Nanobody design against a Mesorhizobium DUF2249 protein

The target is a DUF2249 domain-containing protein from unclassified Mesorhizobium, possibly a single domain of it: MGGKSPANFNEEQQDEPYDVRRLHAARKQSAIMSMFDGLEPGQTFSVILDFDPGRLMRQCEASFAGDLVWVCLEIGPPEWLIEIGKRETAR

The starting nanobody, numbered sequentially along its chain, is: QVQLVESGGGMVQPGGSLRLSCAASGFTLSRRAMSWVRRAPGKGPEWVSTIIGEEAPTYYADSVKGRFTISRDNAKNTLYLQMNSLKPEDTALYYCARLTGLGARGRRYDHWGQGTQVTVSS

Backbone model:
């Protein structure tokens, strides 16, 4: 019992984070914004960034009238892991 | 190589206290969202507590609020769970786990420790 990893007990199916580190610098924010714009309220995704996320967060806030989901799961530098999305309770 | 090693479990009487430790290696603990998750005999995993980000906001399952405190020591790269006013229903194998997702779809983890047993009995 105790030696078995509980990784098999994730609450939902794991999706790999969207990793923008290999994209051209000029394309990183627009790629993430394209994914964000496509979300319905209540949906989120994870991203791996290698740049300060402050400008991206402001862009997400400006593009969505409801409550933004923004959770920093790994704090950089050198990399950030952010859960980004649209909260269902606000329109 | 990421490793999480829990310790500090044991047998304790109801009303007692225990502090669990989770020693992390291969990453900087204070930069990652982390949870404690427990599994009682014959049950599935139950989320207990989460600590997020540099400002370290903390969250707790209703069943443990006011009794359990999650914390970390950045110098020791170690996560803690202080458990007070323990009850028989707190008996479980306790794991620390590193979050890779936290949103409307629930909690997702990429690494787990082996767990440390807590037994609360008269």
């Amino acid at each position: 019992m105790g030696g078995k990893s509980p990784a098999n007990f994730n609450e939902e199916q794991q999706d790999e984070p969207y990793d923008v580190r290999r994209l051209h610098a000029a394309r990183k924010q627009s790629a993430i914004m394209s994914m964000f714009d496509g979300l319905e309220p209540g949906q989120t995704f994870s991203v791996i960034l290698d740049f300060d996320p402050g400008r991206l967060m402001r862009q997400c806030e400006a593009s969505f009238a409801g409550d933004l989901v923004w959770v920093c799961l790994e704090i950089g530098p050198p990399e950030w892991l952010i859960e980004i999305g649209k909260r269902e309770t606000a329109r | 190589q990421v490793q999480l090693v829990e310790s500090g479990g044991g047998m304790v009487q109801p009303g007692g206290s225990l502090r669990l430790s989770c020693a992390a290696s291969g990453f900087t603990l204070s930069r990652r969202a982390m949870s404690w998750v427990r599994r009682a005999p014959g049950k599935g995993p139950e989320w207990v507590s989460t600590i997020i980000g540099e400002e370290a906001p903390t969250y707790y399952a209703d069943s443990v609020k006011g009794r359990f405190t999650i914390s970390r020591d950045n110098a020791k790269n170690t996560l803690y769970l202080q458990m007070n006013s323990l009850k028989p229903e707190d008996t479980a194998l306790y794991y620390c786990a590193r979050l890779t997702g936290l949103g409307a779809r629930g909690r997702r983890y990429d690494h787990w420790g082996q767990g440390t047993q807590v037994t609360v009995s008269s």

None of these binders has been made or tested, and all structures and binding effects are predictions.

Round 1 puts S30L+R31K+A33V into the binder's CDR1. This variant is predicted to engage the target less tightly than the baseline, which is the starting design. Two small side chains become larger and more hydrophobic while position 31 stays positive. Neither design has a reliable pose, so contacts cannot explain the loss.

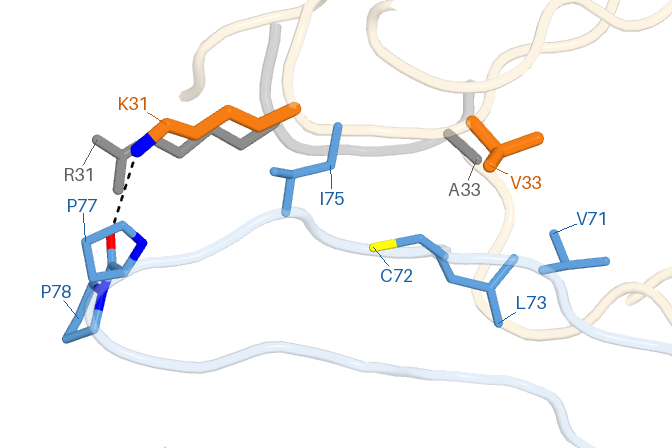
Binder R31K+A33V near target V71, L73 and I75, with old side chains in gray, new ones in orange and target residues in blue. In every panel, a dashed line is a polar contact in that particular model; some don't hold up in repeat predictions, and the text doesn't count them.

Round 2 combines E54R+E55R+A104L, and predicted affinity stays about the same. Two acidic CDR2 residues turn basic, and CDR3 gains a larger aliphatic side chain. Even this sizeable charge reversal leaves the binding mode unresolved, and the baseline is kept.

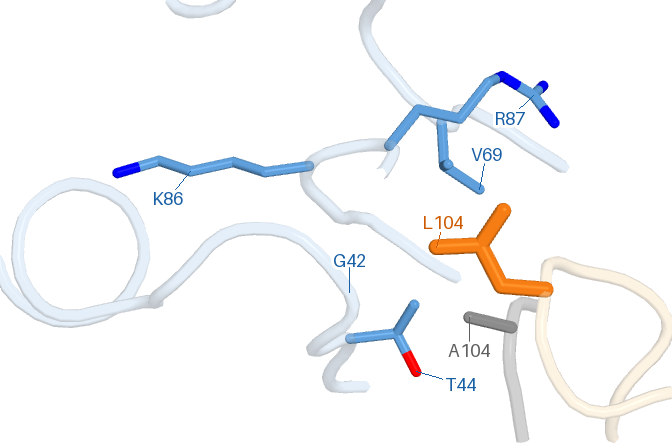
Binder A104L with target G42, T44, V69, K86 and R87.

Round 3 tries R32F+T100M, a pair computed to be affinity-reducing. An aromatic ring replaces a CDR1 charge, and a flexible nonpolar chain replaces a CDR3 threonine. The added hydrophobic surface yields no dependable interface, and both substitutions are dropped.

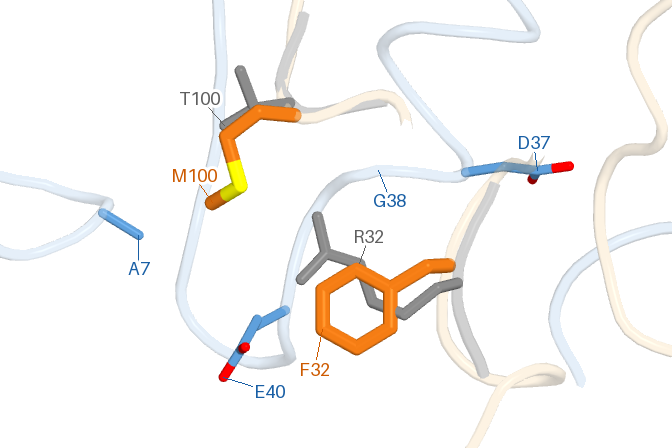
Binder R32F+T100M near target A7, D37 and E40, with the old binder overlaid on the new pose.

In round 4, owing to R32L+G101Y, the modelled complex weakens. CDR1 loses a positive charge, and a flexible CDR3 glycine becomes a bulky tyrosine. The placement is too uncertain to show which change matters, and neither is kept.

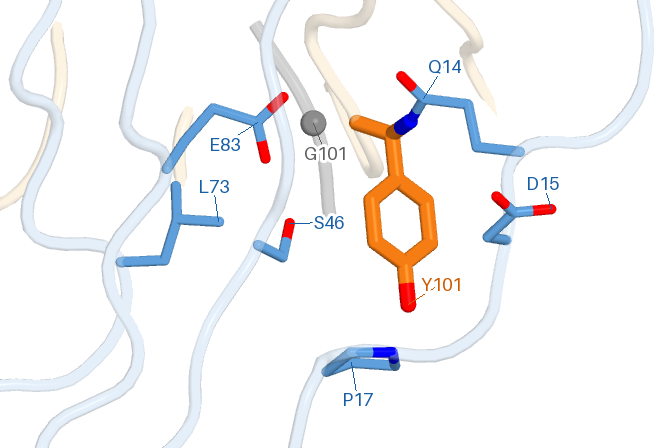
Binder G101Y with target D15, P17, S46, L73 and E83.

In round 5, the binder bearing R32H+A33V is expected to hold the target less tightly than the baseline does. In CDR1, a shorter, mostly neutral histidine now sits beside a branched valine. Both positions have featured in earlier losses, but always with other substitutions and without trustworthy contacts. The baseline stands.

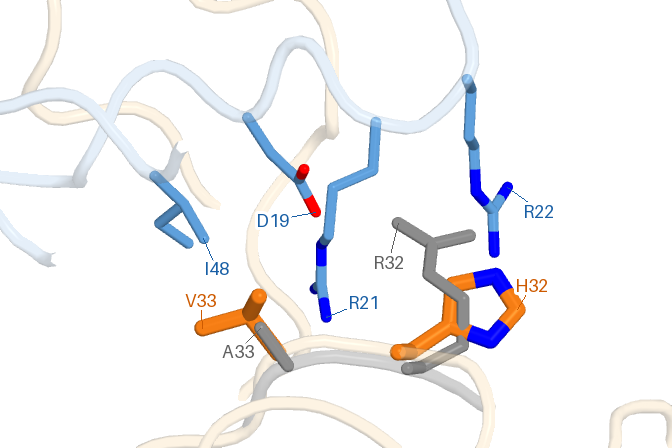
Binder R32H+A33V near target D19, R21, R22 and I48, with the old binder overlaid on the new pose.

Round 6 brings A33Y+G101M, for which predicted affinity goes down. Very small residues in CDR1 and CDR3 become large ones. Crowding or altered loop shape is conceivable, though there is no settled pose to check this against. The pair is set aside.

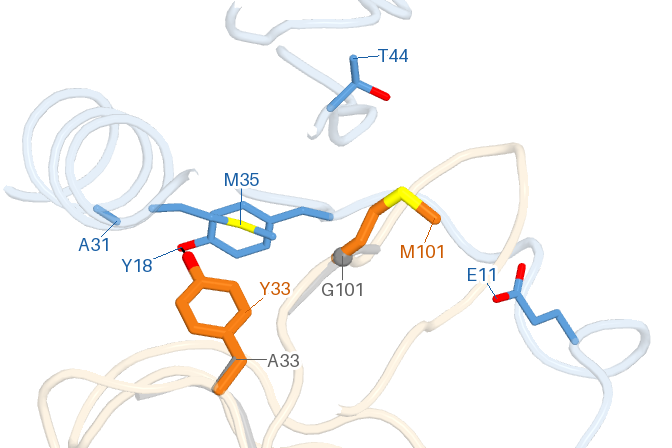
Binder A33Y+G101M near target Y18, M35 and T44, with the old binder overlaid on the new pose.

Round 7 introduces R32Q+G101R+R107K, which is predicted to be affinity-reducing. In effect, a positive charge moves from CDR1 to CDR3, and the variant is discarded with its pose still unclear. Every variant so far lacking binder R32 has fared worse, hinting that this arginine is useful.

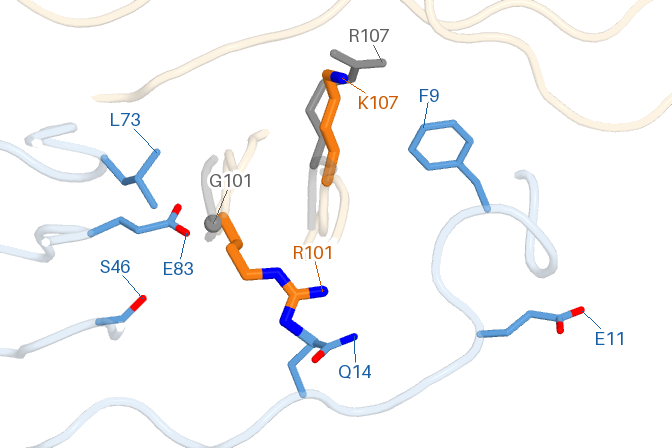
Binder G101R+R107K with target F9, E11, Q14 and E83.

In round 8, with R32Y+E54R+L102I, the computed complex weakens. CDR1 again gives up R32, CDR2 reverses a charge, and a CDR3 leucine becomes its isomer. No credible contacts separate these effects, and the starting design remains the baseline.

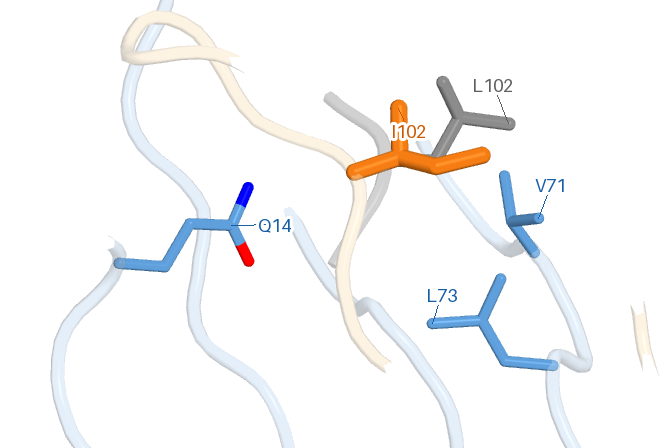
Binder L102I with target Q14, V71 and L73.

In round 9, the binder carrying R31Y+G106L is predicted to bind less tightly than the baseline. It trades a CDR1 charge for a ring and a CDR3 glycine for a less flexible, hydrophobic residue. The model offers no firm structural reason for the loss, and the pair is dropped.

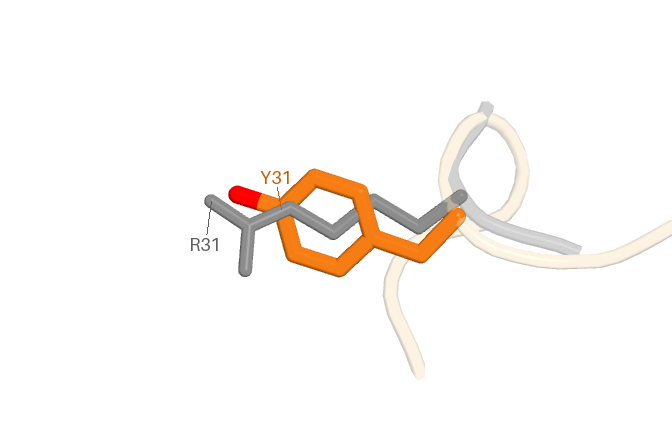
Binder R31Y, with the old binder overlaid on the new pose and no target residue near enough to draw.

Round 10 makes G103L+A104F in CDR3, and predicted affinity rises sharply. A well-defined pose now emerges. Binder L103 lies against the target's strand residues T44, V69, V71, E83 and I84, and forms a backbone hydrogen bond to E83. Beside it, binder F104 covers target G42, T44, V69, G85, K86 and R87.

The likely explanation is that two large nonpolar side chains bury a strand surface around target V69 that glycine and alanine are too small to cover. They arrive together, so the credit is shared. This variant becomes the baseline.

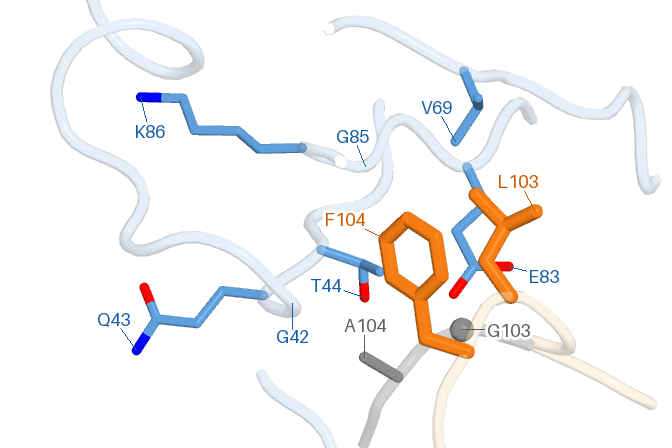
Binder G103L+A104F with target G42, T44, V69, E83, G85 and K86.

Round 11 tests F104L+R105K, a CDR3 pair modelled as strongly affinity-reducing. The defined pose disappears. In the baseline, binder F104 spans the patch around target V69 and G85, whereas binder R105 has no lasting contact. That points toward the missing ring, since leucine offers less flat surface, although the pair does not isolate it. Neither substitution is kept.

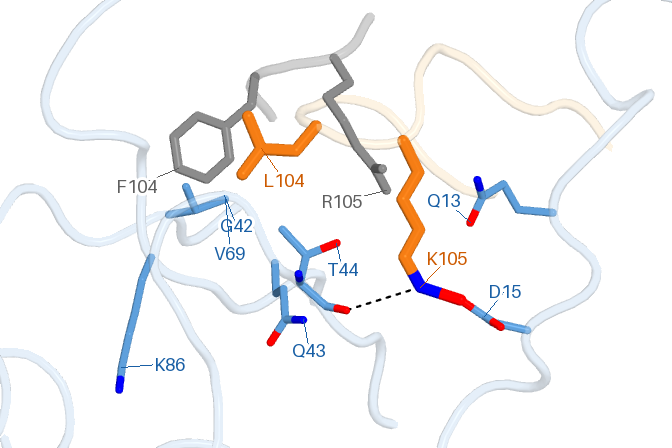
Binder F104L+R105K with target D15, G42, T44, V69 and K86.

In round 12, the binder bearing R31K+P57R+L103G is predicted to engage the target far less tightly than the baseline does. Binder K31 keeps the packing and backbone pairing with target I75, but loses arginine's additional hydrogen bond to that backbone and its salt bridge to target E74. CDR2 position 57 makes no stable contact as either residue.

Binder G103 only grazes target T44 and E83, giving up leucine's broad packing and the backbone hydrogen bond. Elsewhere, binder L99 replaces L102 against target L73, F104 loses contact with target G85, and framework W112 loses its hydrogen bond to target S5. Removing the leucine plausibly unsettles CDR3, with the lost salt bridge perhaps adding to the cost. The baseline is retained.

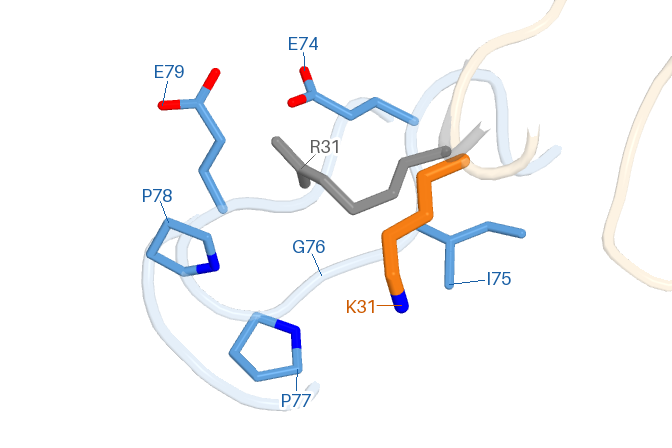
Binder R31K with target E74, I75, G76 and P77.

Round 13 applies R31Y+F104L+R108K, and predicted affinity drops steeply. In the baseline, binder R31 pairs with target E74, F104 covers the strand patch, and R108 in CDR3 touches target Q14 and forms a salt bridge with E83. With all three altered, the binder can no longer be placed reliably. Any of them could contribute, and all are reverted.

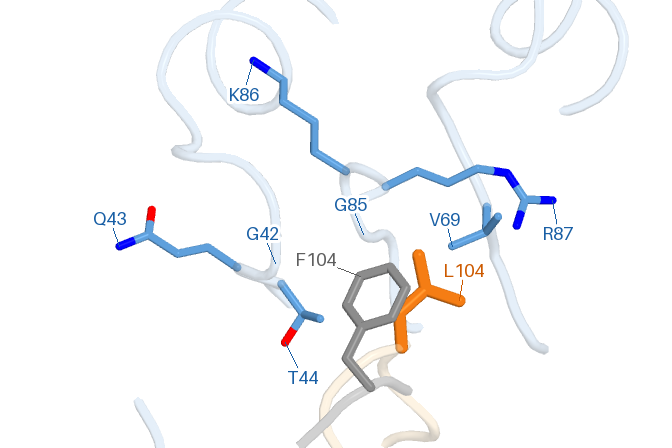
Binder F104L near target T44, V69, G85 and K86, with the variant overlaid on the baseline pose.

In round 14, owing to T100K+F104L, the modelled complex weakens greatly and loses its clear pose. Binder T100 only brushes target Q14, S46 and L73, so it has little contact to lose, though lysine could bring a penalty of its own. F104L is now common to three large losses, strengthening the inference that the aromatic ring matters. The baseline holds.

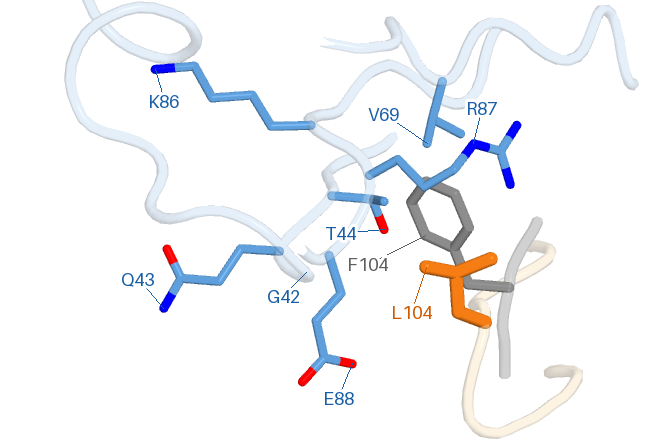
Binder F104L with target G42, T44, V69, K86 and R87.

Round 15 pairs T100F+R105K, which is predicted to be affinity-enhancing. Where threonine made only glancing contact, binder F100 rests on the target's D15, E16 and P17 loop and on strand residue S46, with a backbone hydrogen bond to S46. An aromatic face suits proline and the aliphatic parts of neighboring side chains. Binder position 105 still has no persistent contact, so F100 is the likelier contributor, though it is not tested alone. Both substitutions enter the baseline.

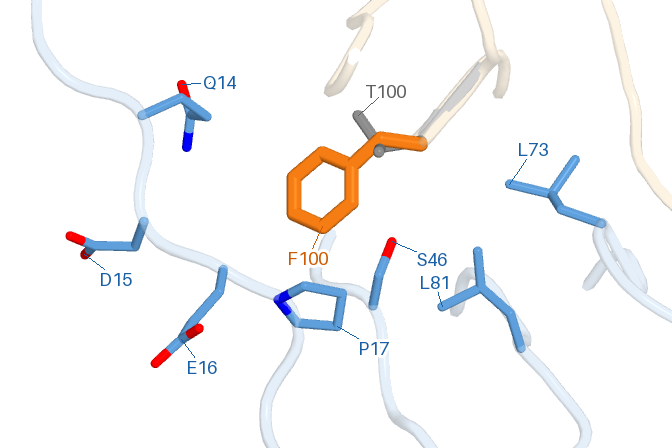
Binder T100F with target D15, E16, P17 and S46.

In round 16, the binder with R31W+F104E is expected to bind far less tightly than the baseline. No reliable pose survives. Glutamate puts a charge where binder F104 covered target G42, T44, V69, G85 and K86, which is probably costly despite the nearby lysine. Tryptophan may also disturb the backbone pairing of binder position 31 with target I75. The pair is discarded.

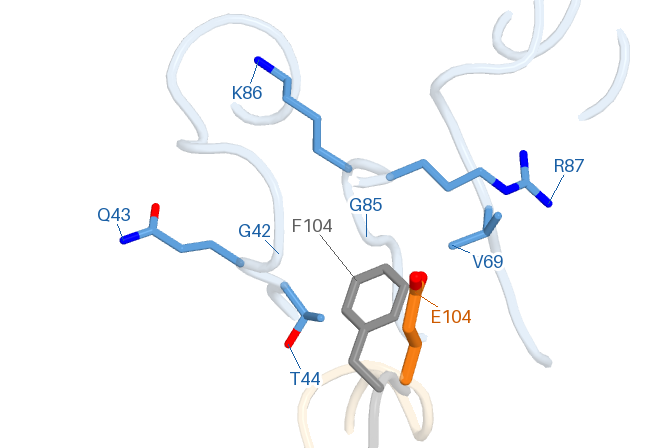
Binder F104E near target T44, V69, K86 and R87, with the variant overlaid on the baseline pose.

Round 17 combines P57R+L102I+G106T, and predicted affinity goes up. Like the leucine before it, binder I102 sits against target V71 and L73 and makes a backbone hydrogen bond to E83. Binder positions 57 in CDR2 and 106 in CDR3 have no consistent target contact before or after. Elsewhere, binder R31 gains a hydrogen bond to the backbone of target G76. The beta-branched residues might steady CDR3, but contacts at the substituted sites do not explain the gain. All three are carried forward.

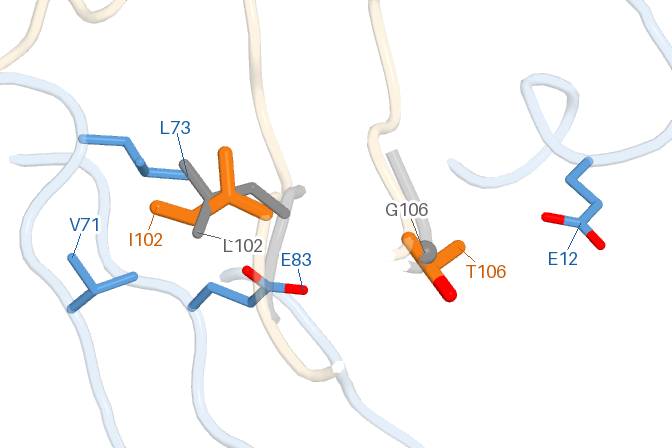
Binder L102I+G106T with target E12, V71, L73 and E83.

Round 18 tries R31N+R32Y+E54R, computed to be strongly affinity-reducing. In the baseline, binder R31 hydrogen-bonds to the backbone of target I75 and G76, R32 forms a salt bridge with target E74 and leans on L81, and E54 touches target I75. The variant has no dependable pose. Losing both long, positive CDR1 side chains beside an acidic residue is a plausible cause, though the CDR2 charge reversal cannot be excluded. The baseline is unchanged.

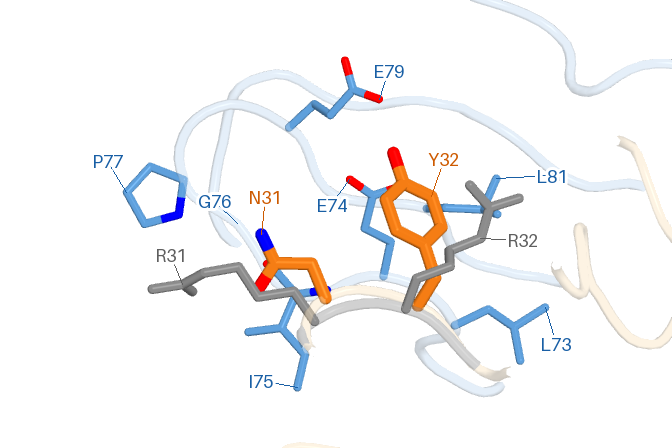
Binder R31N+R32Y near target E74, I75, G76 and L81, with the variant overlaid on the baseline pose.

The best design overall comes from round 17. It carries P57R+T100F+L102I+G103L+A104F+R105K+G106T and is predicted to bind far better than the starting nanobody, through a confidently modelled interface.

Its sequence is: QVQLVESGGGMVQPGGSLRLSCAASGFTLSRRAMSWVRRAPGKGPEWVSTIIGEEARTYYADSVKGRFTISRDNAKNTLYLQMNSLKPEDTALYYCARLFGILFKTRRYDHWGQGTQVTVSS

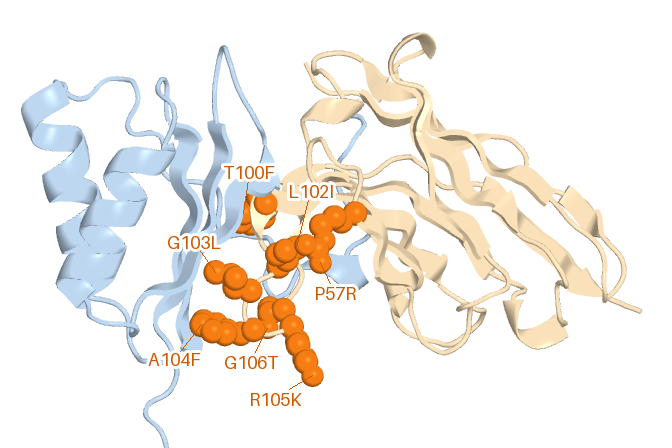
The whole final complex, with the target in pale blue, the binder in pale orange and side chains that differ from the start as orange spheres.

The predictions favor, above all, a hydrophobic CDR3 laid across the target's strands. That means leucine at binder position 103 over target T44, V69 and V71, and phenylalanine at 104 over target V69 and G85 through R87. They also favor phenylalanine at 100 against the target's D15 to P17 loop, and isoleucine or leucine at 102 against target V71 and L73. Backbone hydrogen bonds to target S46 and E83 accompany this packing.

Around that core, the models favor keeping binder R31 for the backbone of target I75 and G76, R32 for target E74, and R108 for target D15 and T44. The small binder A33 pairs its backbone with target L73, while framework R39, P45, Y95 and W112 gather around target F9. Binder positions 57, 105 and 106 make no stable contact and appear open to change. The predictions argue against leucine or glutamate at 104, glycine at 103, and replacing either CDR1 arginine, and more tentatively against added bulk at 33 or 101. Each of these preferences is inferred from substitutions made in combination.